# Mutating a nanobody against a glycosyltransferase family 2 protein

The target is a glycosyltransferase family 2 protein from a Clostridiales bacterium: MERGRKPFISILTATYNRAEYLKRAYLSILANSKFGEKIEWLIMDDGSTDNTREVVEKMLGNENLSINYYYQKNMGKMAAINHLTRIATGEYMMDLDSDDMLSENSIEVIKSNVFEVPLTYGFVFLKAYPDRKANGRTI

The starting nanobody, numbered sequentially along its chain: QVQLVESGGGLVQSGDSLRLSCTASGRTDSITIMGWYRQAPGKRRELVADILGEDLKFYADSVKGRFTISRDNTKDTVYLQMNSLKPEDTAVYYCNALKVFSREDYWGKGTQVTVSS

A model of the two together, with the target as the first chain:
């Protein structure tokens, strides 16, 4: 029925020659996908020359995790994130650096706090609201 | 709180095979990545092969088709089958284990593999 169901969150990752770090990010995102909220992971490969493509192509999603790989010819991190932002479909979105990872309960914490005073989390964008939205975190 | 013990290294001839094993002991229940790195004299340590979770395996290009990594989770043991060994494979081989969420990275003491031409 619900292939059109909106992800709760889009995770945006720009990467360049960070294949080994993406393995850790993947495992952290996969663990968070077991809590029922749909996650969309969008990866922009900014022209890697290591085995980044192979690593990402072997990553498997599940009913609550989609993984999408895109490639661009080394146009810089801001161009990569801007592109991913335009195609993201989640109700919320966040940037996850290619050398970083989620904690075990990151998505649950975000879900529990999205409507309270979440000024302490850094870069979760409220895509469900107009830009410049409450708390000033649209940038 | 995790100890890694490697075994199986040694001196062999070009073309021979070796099997390395690494057994984890201690608090092993949250280890999510295990693998093998190697360091030749004068070179940086490099990844040889690793296993993520139960069955997702990756290999360095220099060993694809010759080396096979496998894992026995009932024994917390990872193996590296090294076939068609070359002098270029000469290095100290280190076992590595990672607990992703606690960001704890564990290393064995290493086992020497020497391949004579």

All structures and outcomes here are computed predictions, not assay results.

1. T32A shortens a CDR1 threonine that only grazes target L27. Checked in silico, it looks like a large upgrade and becomes the incumbent, the design to beat. Alanine still grazes L27, while binder F101 gains target L102 and binder V100 loses target M101. The loops may settle differently, but these contacts hardly explain so large a gain.

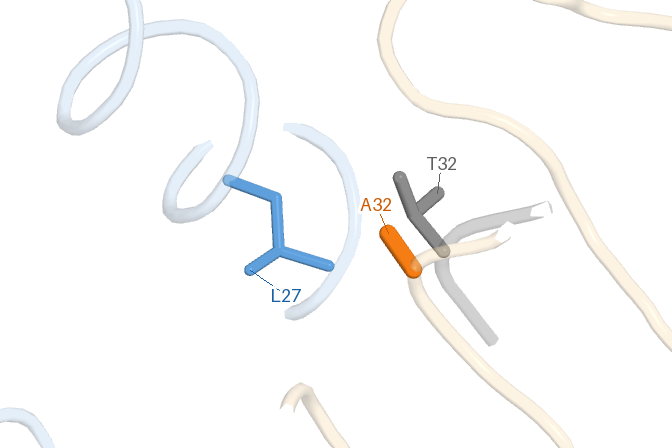
T32A beside target L27, with the old side chain gray, the new one orange and target residues blue. Each close-up shows one of several predicted models, with close polar atoms joined by dashes; only those that persist from model to model count as bonds in the text.

2. F101V replaces the CDR3 ring lying against target S28, A31, L102, S103 and E104. Predicted affinity falls sharply relative to the incumbent. Valine merely brushes E104 and is probably too short to span this patch, although binder V100 picks up target L27.

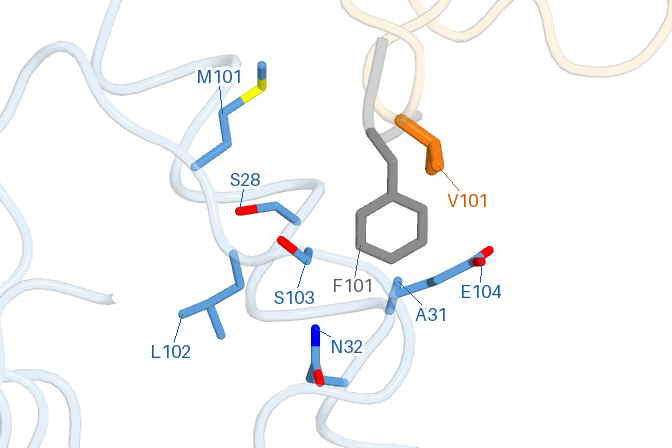
F101V with target S28, A31 and L102 to E104.

3. F101W puts a larger ring on that same patch. In its presence, modelled binding appears greatly diminished. Tryptophan keeps every contact except target L102. With smaller and larger side chains both losing, the site seems to select for phenylalanine's shape.

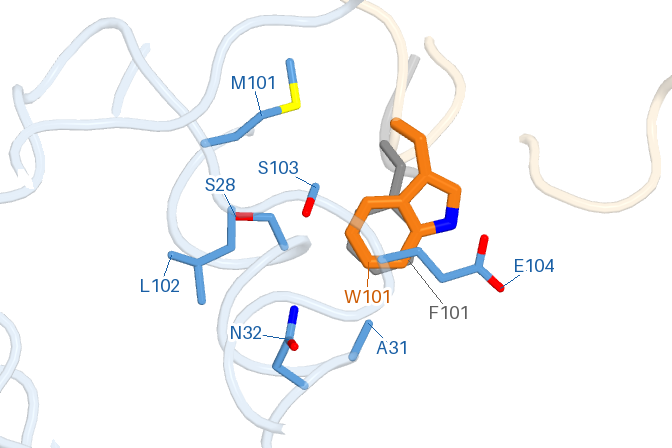
F101W with target S28, A31 and L102 to E104.

4. A32V/F58Q/R103S changes all three loops. Binder A32 grazes target L27, F58 in CDR2 rests on target K23, V55 and K58, and R103 in CDR3 pairs with target D100 and leans on M101. The predicted outcome is a severe loss of binding. No reliable pose emerges, so the cost cannot be traced to particular contacts.

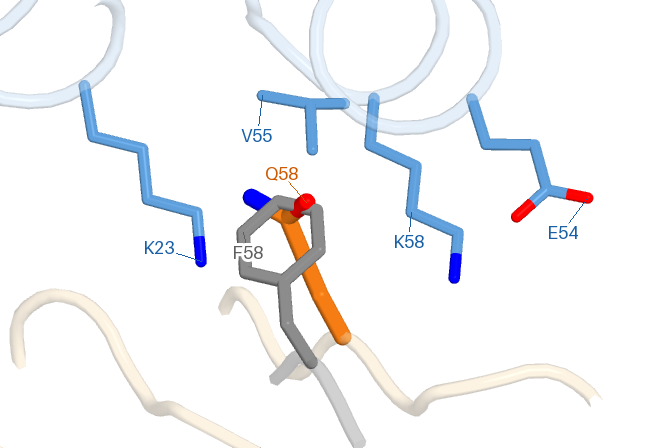
F58Q among target K23, E54, V55 and K58.

5. F58L/S102P/D105G alters the same CDR2 ring, a CDR3 serine skimming target M101, and an aspartate salt-bridged to target R24. Judged against the incumbent, the computed effect is a large reduction in binding. The nanobody cannot be placed with confidence. Lost ring packing could be responsible, as could proline and glycine reshaping CDR3.

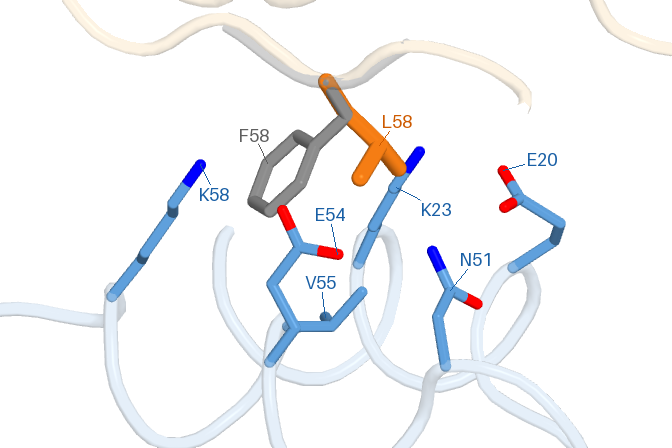
F58L laid onto the earlier pose, near target K23, V55 and K58.

6. F58W/V100Y/R103F enlarges that ring and puts aromatics in place of V100, lightly touching target L27 and A31, and R103, the partner of target D100 and M101. Under these mutations, the interface is expected to become much weaker. The pose is uncertain, so crowding is only a guess.

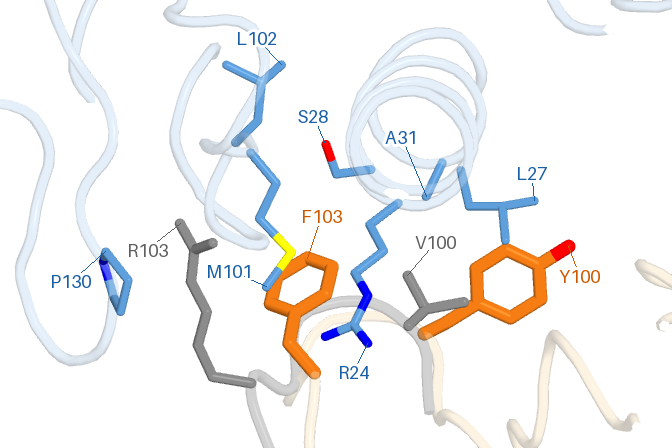
R103F and V100Y laid onto the earlier pose, near target L27, A31 and M101.

7. R103H alone replaces the arginine that engages target D100 and M101. In silico it looks like a wash, and arginine stays. Histidine keeps the M101 packing without the salt bridge, and binder I33 gains target K23. The bridge therefore seems dispensable here.

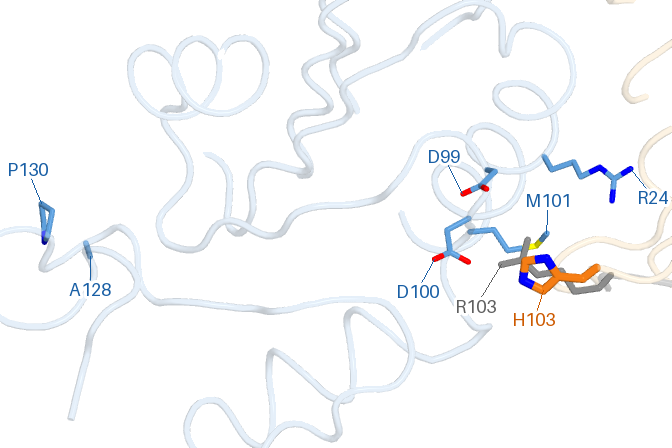
R103H beside target D100 and M101.

8. I33F/K57E/F101Q changes a CDR1 isoleucine resting on target L27, a CDR2 lysine brushing target K58, and the ring covering target S28, A31 and L102 to E104. Predicted affinity drops steeply, with no trustworthy pose. Losing F101 is a reasonable suspect after rounds 2 and 3, but is not isolated here.

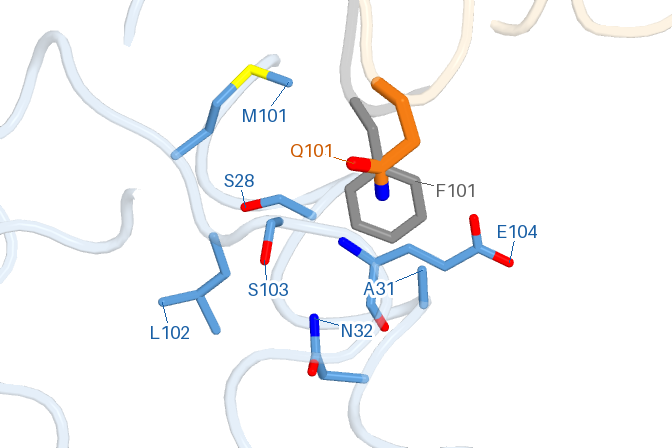
F101Q with target S28, A31 and L102 to E104.

9. L98F enlarges a CDR3 leucine lying against target R24. With it, modelled binding appears enhanced, and the incumbent becomes T32A/L98F. The ring keeps R24 and reaches target M101. Binder V100 now packs against target L27 and S28, and R103 hydrogen-bonds to the target M101 backbone, though F101 loses target L102. A flat ring plausibly suits both arginine and methionine as neighbors and helps seat the loop.

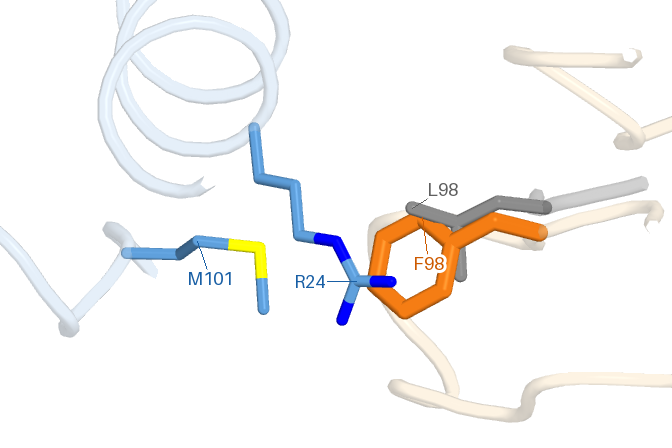
L98F with target R24 and M101.

10. L56Y replaces a CDR2 leucine resting on target K58. The computed outcome is a heavy loss of binding. Tyrosine lies against target Y26 and L60 instead, and the pose shifts, suggesting that the ring does not fit where leucine sits.

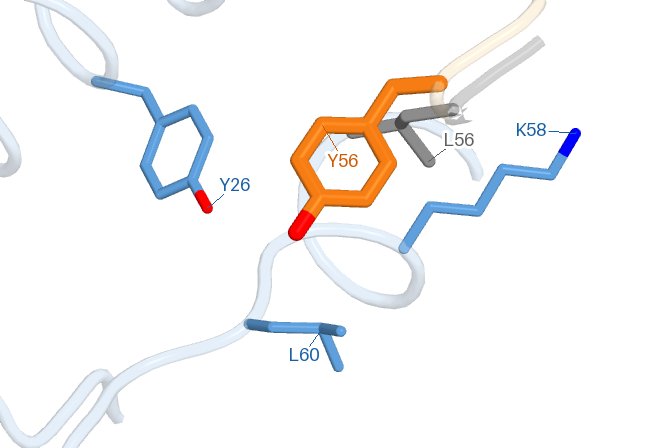
L56Y with target Y26, K58 and L60.

11. F58L by itself removes the ring from target K23, V55 and K58. Against the incumbent, the predicted effect is a large reduction in binding, with no dependable pose. Hydrophobicity alone seems insufficient: a broad ring probably covers the valine and the lysines' hydrocarbon stems better. This mutation might suffice to explain round 5.

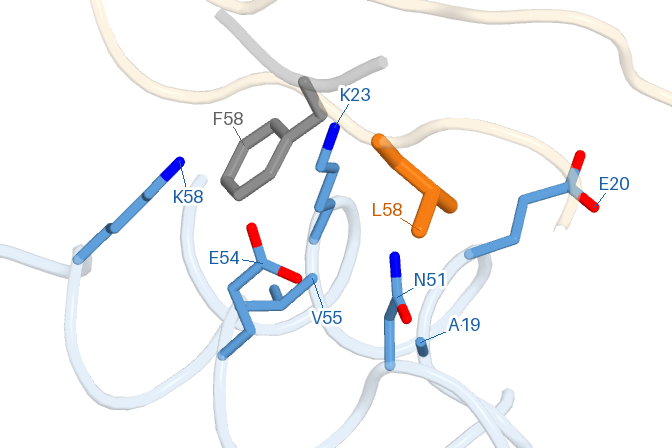
F58L near target K23, V55 and K58.

12. A32F/R103K/D105Y changes the alanine grazing target L27, the arginine holding target D100 and M101, and the aspartate paired with target R24. The interface is predicted to become weaker. F32 packs against L27 and Y105 hydrogen-bonds to R24, but both salt bridges and the backbone bond to M101 go, as does binder D50's packing on target K23. Together these losses may outweigh the added contact.

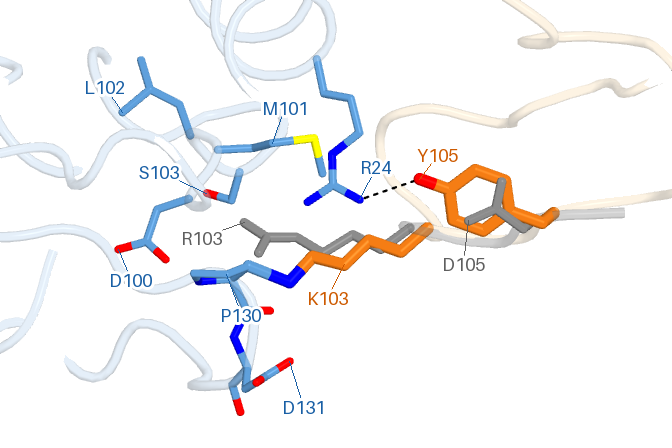
R103K and D105Y near target R24, D100 and M101.

13. S30G/G53S/V100L alters two residues in CDR1 and CDR2 with no persistent target contact, plus the valine on target L27 and S28. Checked in silico, it looks like an upgrade, and all three join the incumbent. Binder L100 spans target L27 and M101, L56 gains target Y26, and F101 gains target M101. Positions 30 and 53 still lack stable contacts. Leucine's reach is an attractive explanation, but effects on loop shape cannot be separated from it.

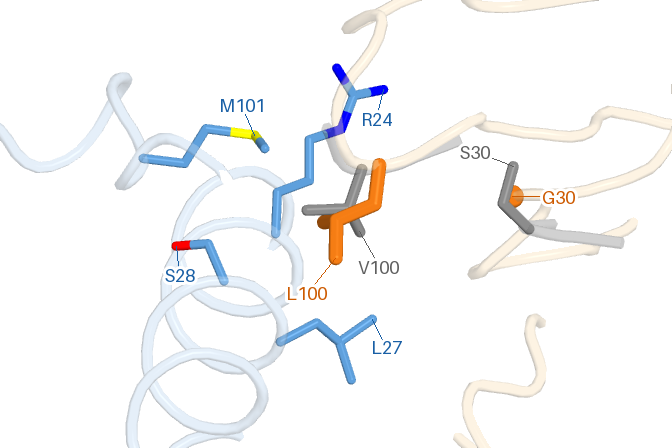
V100L and S30G, with target R24, L27, S28 and M101.

14. F58W/F101M/D105K changes the ring on target K23, V55 and K58, the ring on target S28, A31, M101, S103 and E104, and the partner of target R24. Predicted affinity falls far below the incumbent's. W58 keeps its neighbors, but the new methionine retains only E104, and K105 puts positive charge beside R24. Binder L52 and L56 also lose some packing. Reduced coverage and repulsion may both contribute.

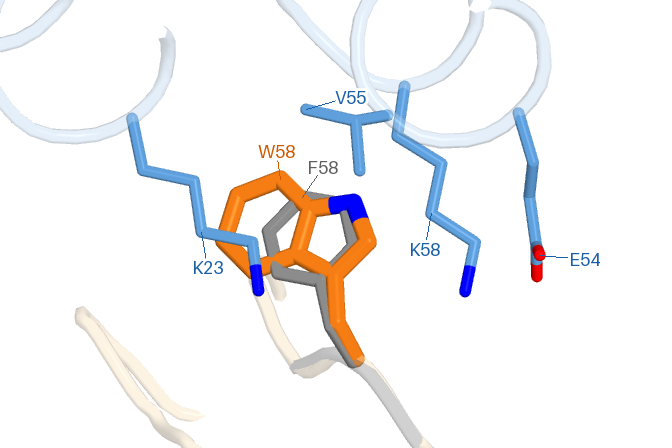
F58W near target K23, V55 and K58, with the old binder laid onto the new pose.

15. F58Y adds a hydroxyl to the ring on target K23, V55 and K58. In its presence, modelled binding appears unaffected, so phenylalanine stays. Tyrosine preserves the packing and hydrogen-bonds to the V55 backbone, perhaps only repaying the cost of taking its hydroxyl out of water.

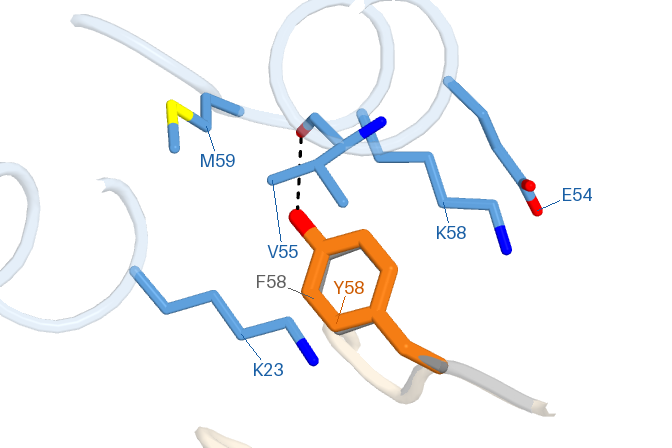
F58Y near target K23, V55 and K58, with the old binder laid onto the new pose.

16. F58L/L100D/R103E removes that ring and puts acids in place of L100, on target L27 and M101, and R103, on target D100 and M101. The predicted outcome is a major loss of binding, without a credible pose. F58L was already costly alone. Charge against hydrophobic residues and repulsion from target D100 could add to that.

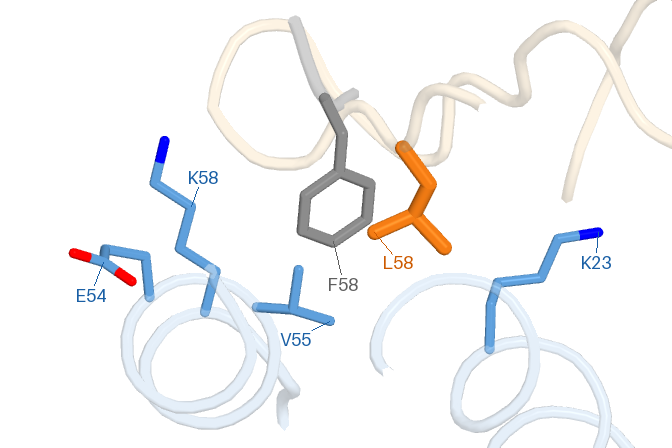
F58L among target K23, E54, V55 and K58.

17. D105Y alone replaces the aspartate salt-bridged to target R24. Its computed effect is neutral, and the incumbent stands. Tyrosine hydrogen-bonds to R24, apparently an adequate substitute, which points toward the other mutations for the loss in round 12.

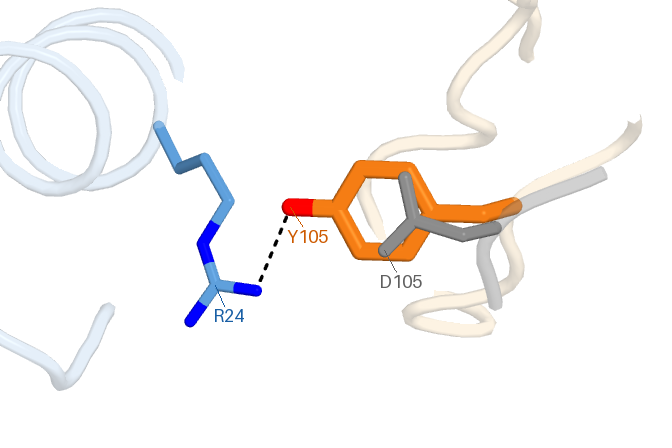
D105Y beside target R24.

18. F98L/R103M/D105Y combines that swap at target R24 with changes to F98, on target R24 and M101, and R103, on target D100 and M101. Under these mutations, the interface is expected to weaken. L98 keeps only R24, M103 keeps only its M101 packing, and Y105 again bonds to R24. Binder L100 gains target R24, while F101 loses target M101. Undoing round 9 is a likely cause, though arginine's lost polar contacts may also count.

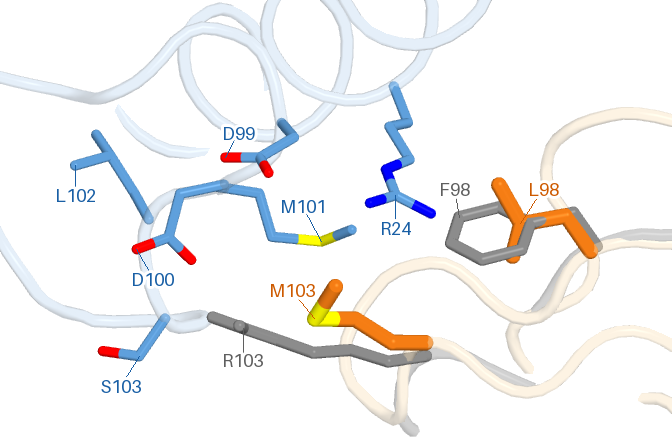
R103M and F98L near target R24, D100 and M101.

The best design is S30G/T32A/G53S/L98F/V100L, from round 13. It has a confidently modelled interface and is predicted to bind far better than the start: QVQLVESGGGLVQSGDSLRLSCTASGRTDGIAIMGWYRQAPGKRRELVADILSEDLKFYADSVKGRFTISRDNTKDTVYLQMNSLKPEDTAVYYCNAFKLFSREDYWGKGTQVTVSS

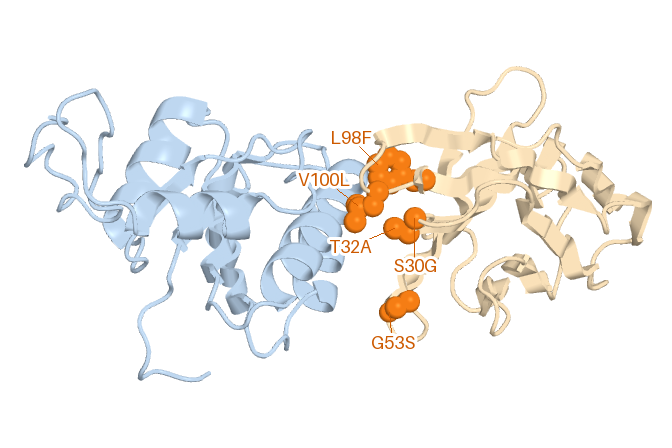
The final complex, with the target pale blue, the binder pale orange and side chains that differ from the start as orange spheres.

The predictions favor a binder built around two aromatic anchors. Position 58 wants phenylalanine or tyrosine against target K23, V55 and K58, and position 101 prefers phenylalanine across target S28, A31, S103 and E104. They also favor F98 against target R24 and M101, alanine over threonine at 32, and L100 on target L27 and M101, though that leucine's gain comes only in company with G30 and S53. The salt bridges look more negotiable, since the binder tolerates H103 or Y105 singly. The changes to avoid are leucine at 58, valine or tryptophan at 101 and tyrosine at 56. On the weaker evidence of combined mutations, the predictions also discourage like charges facing target R24 and D100.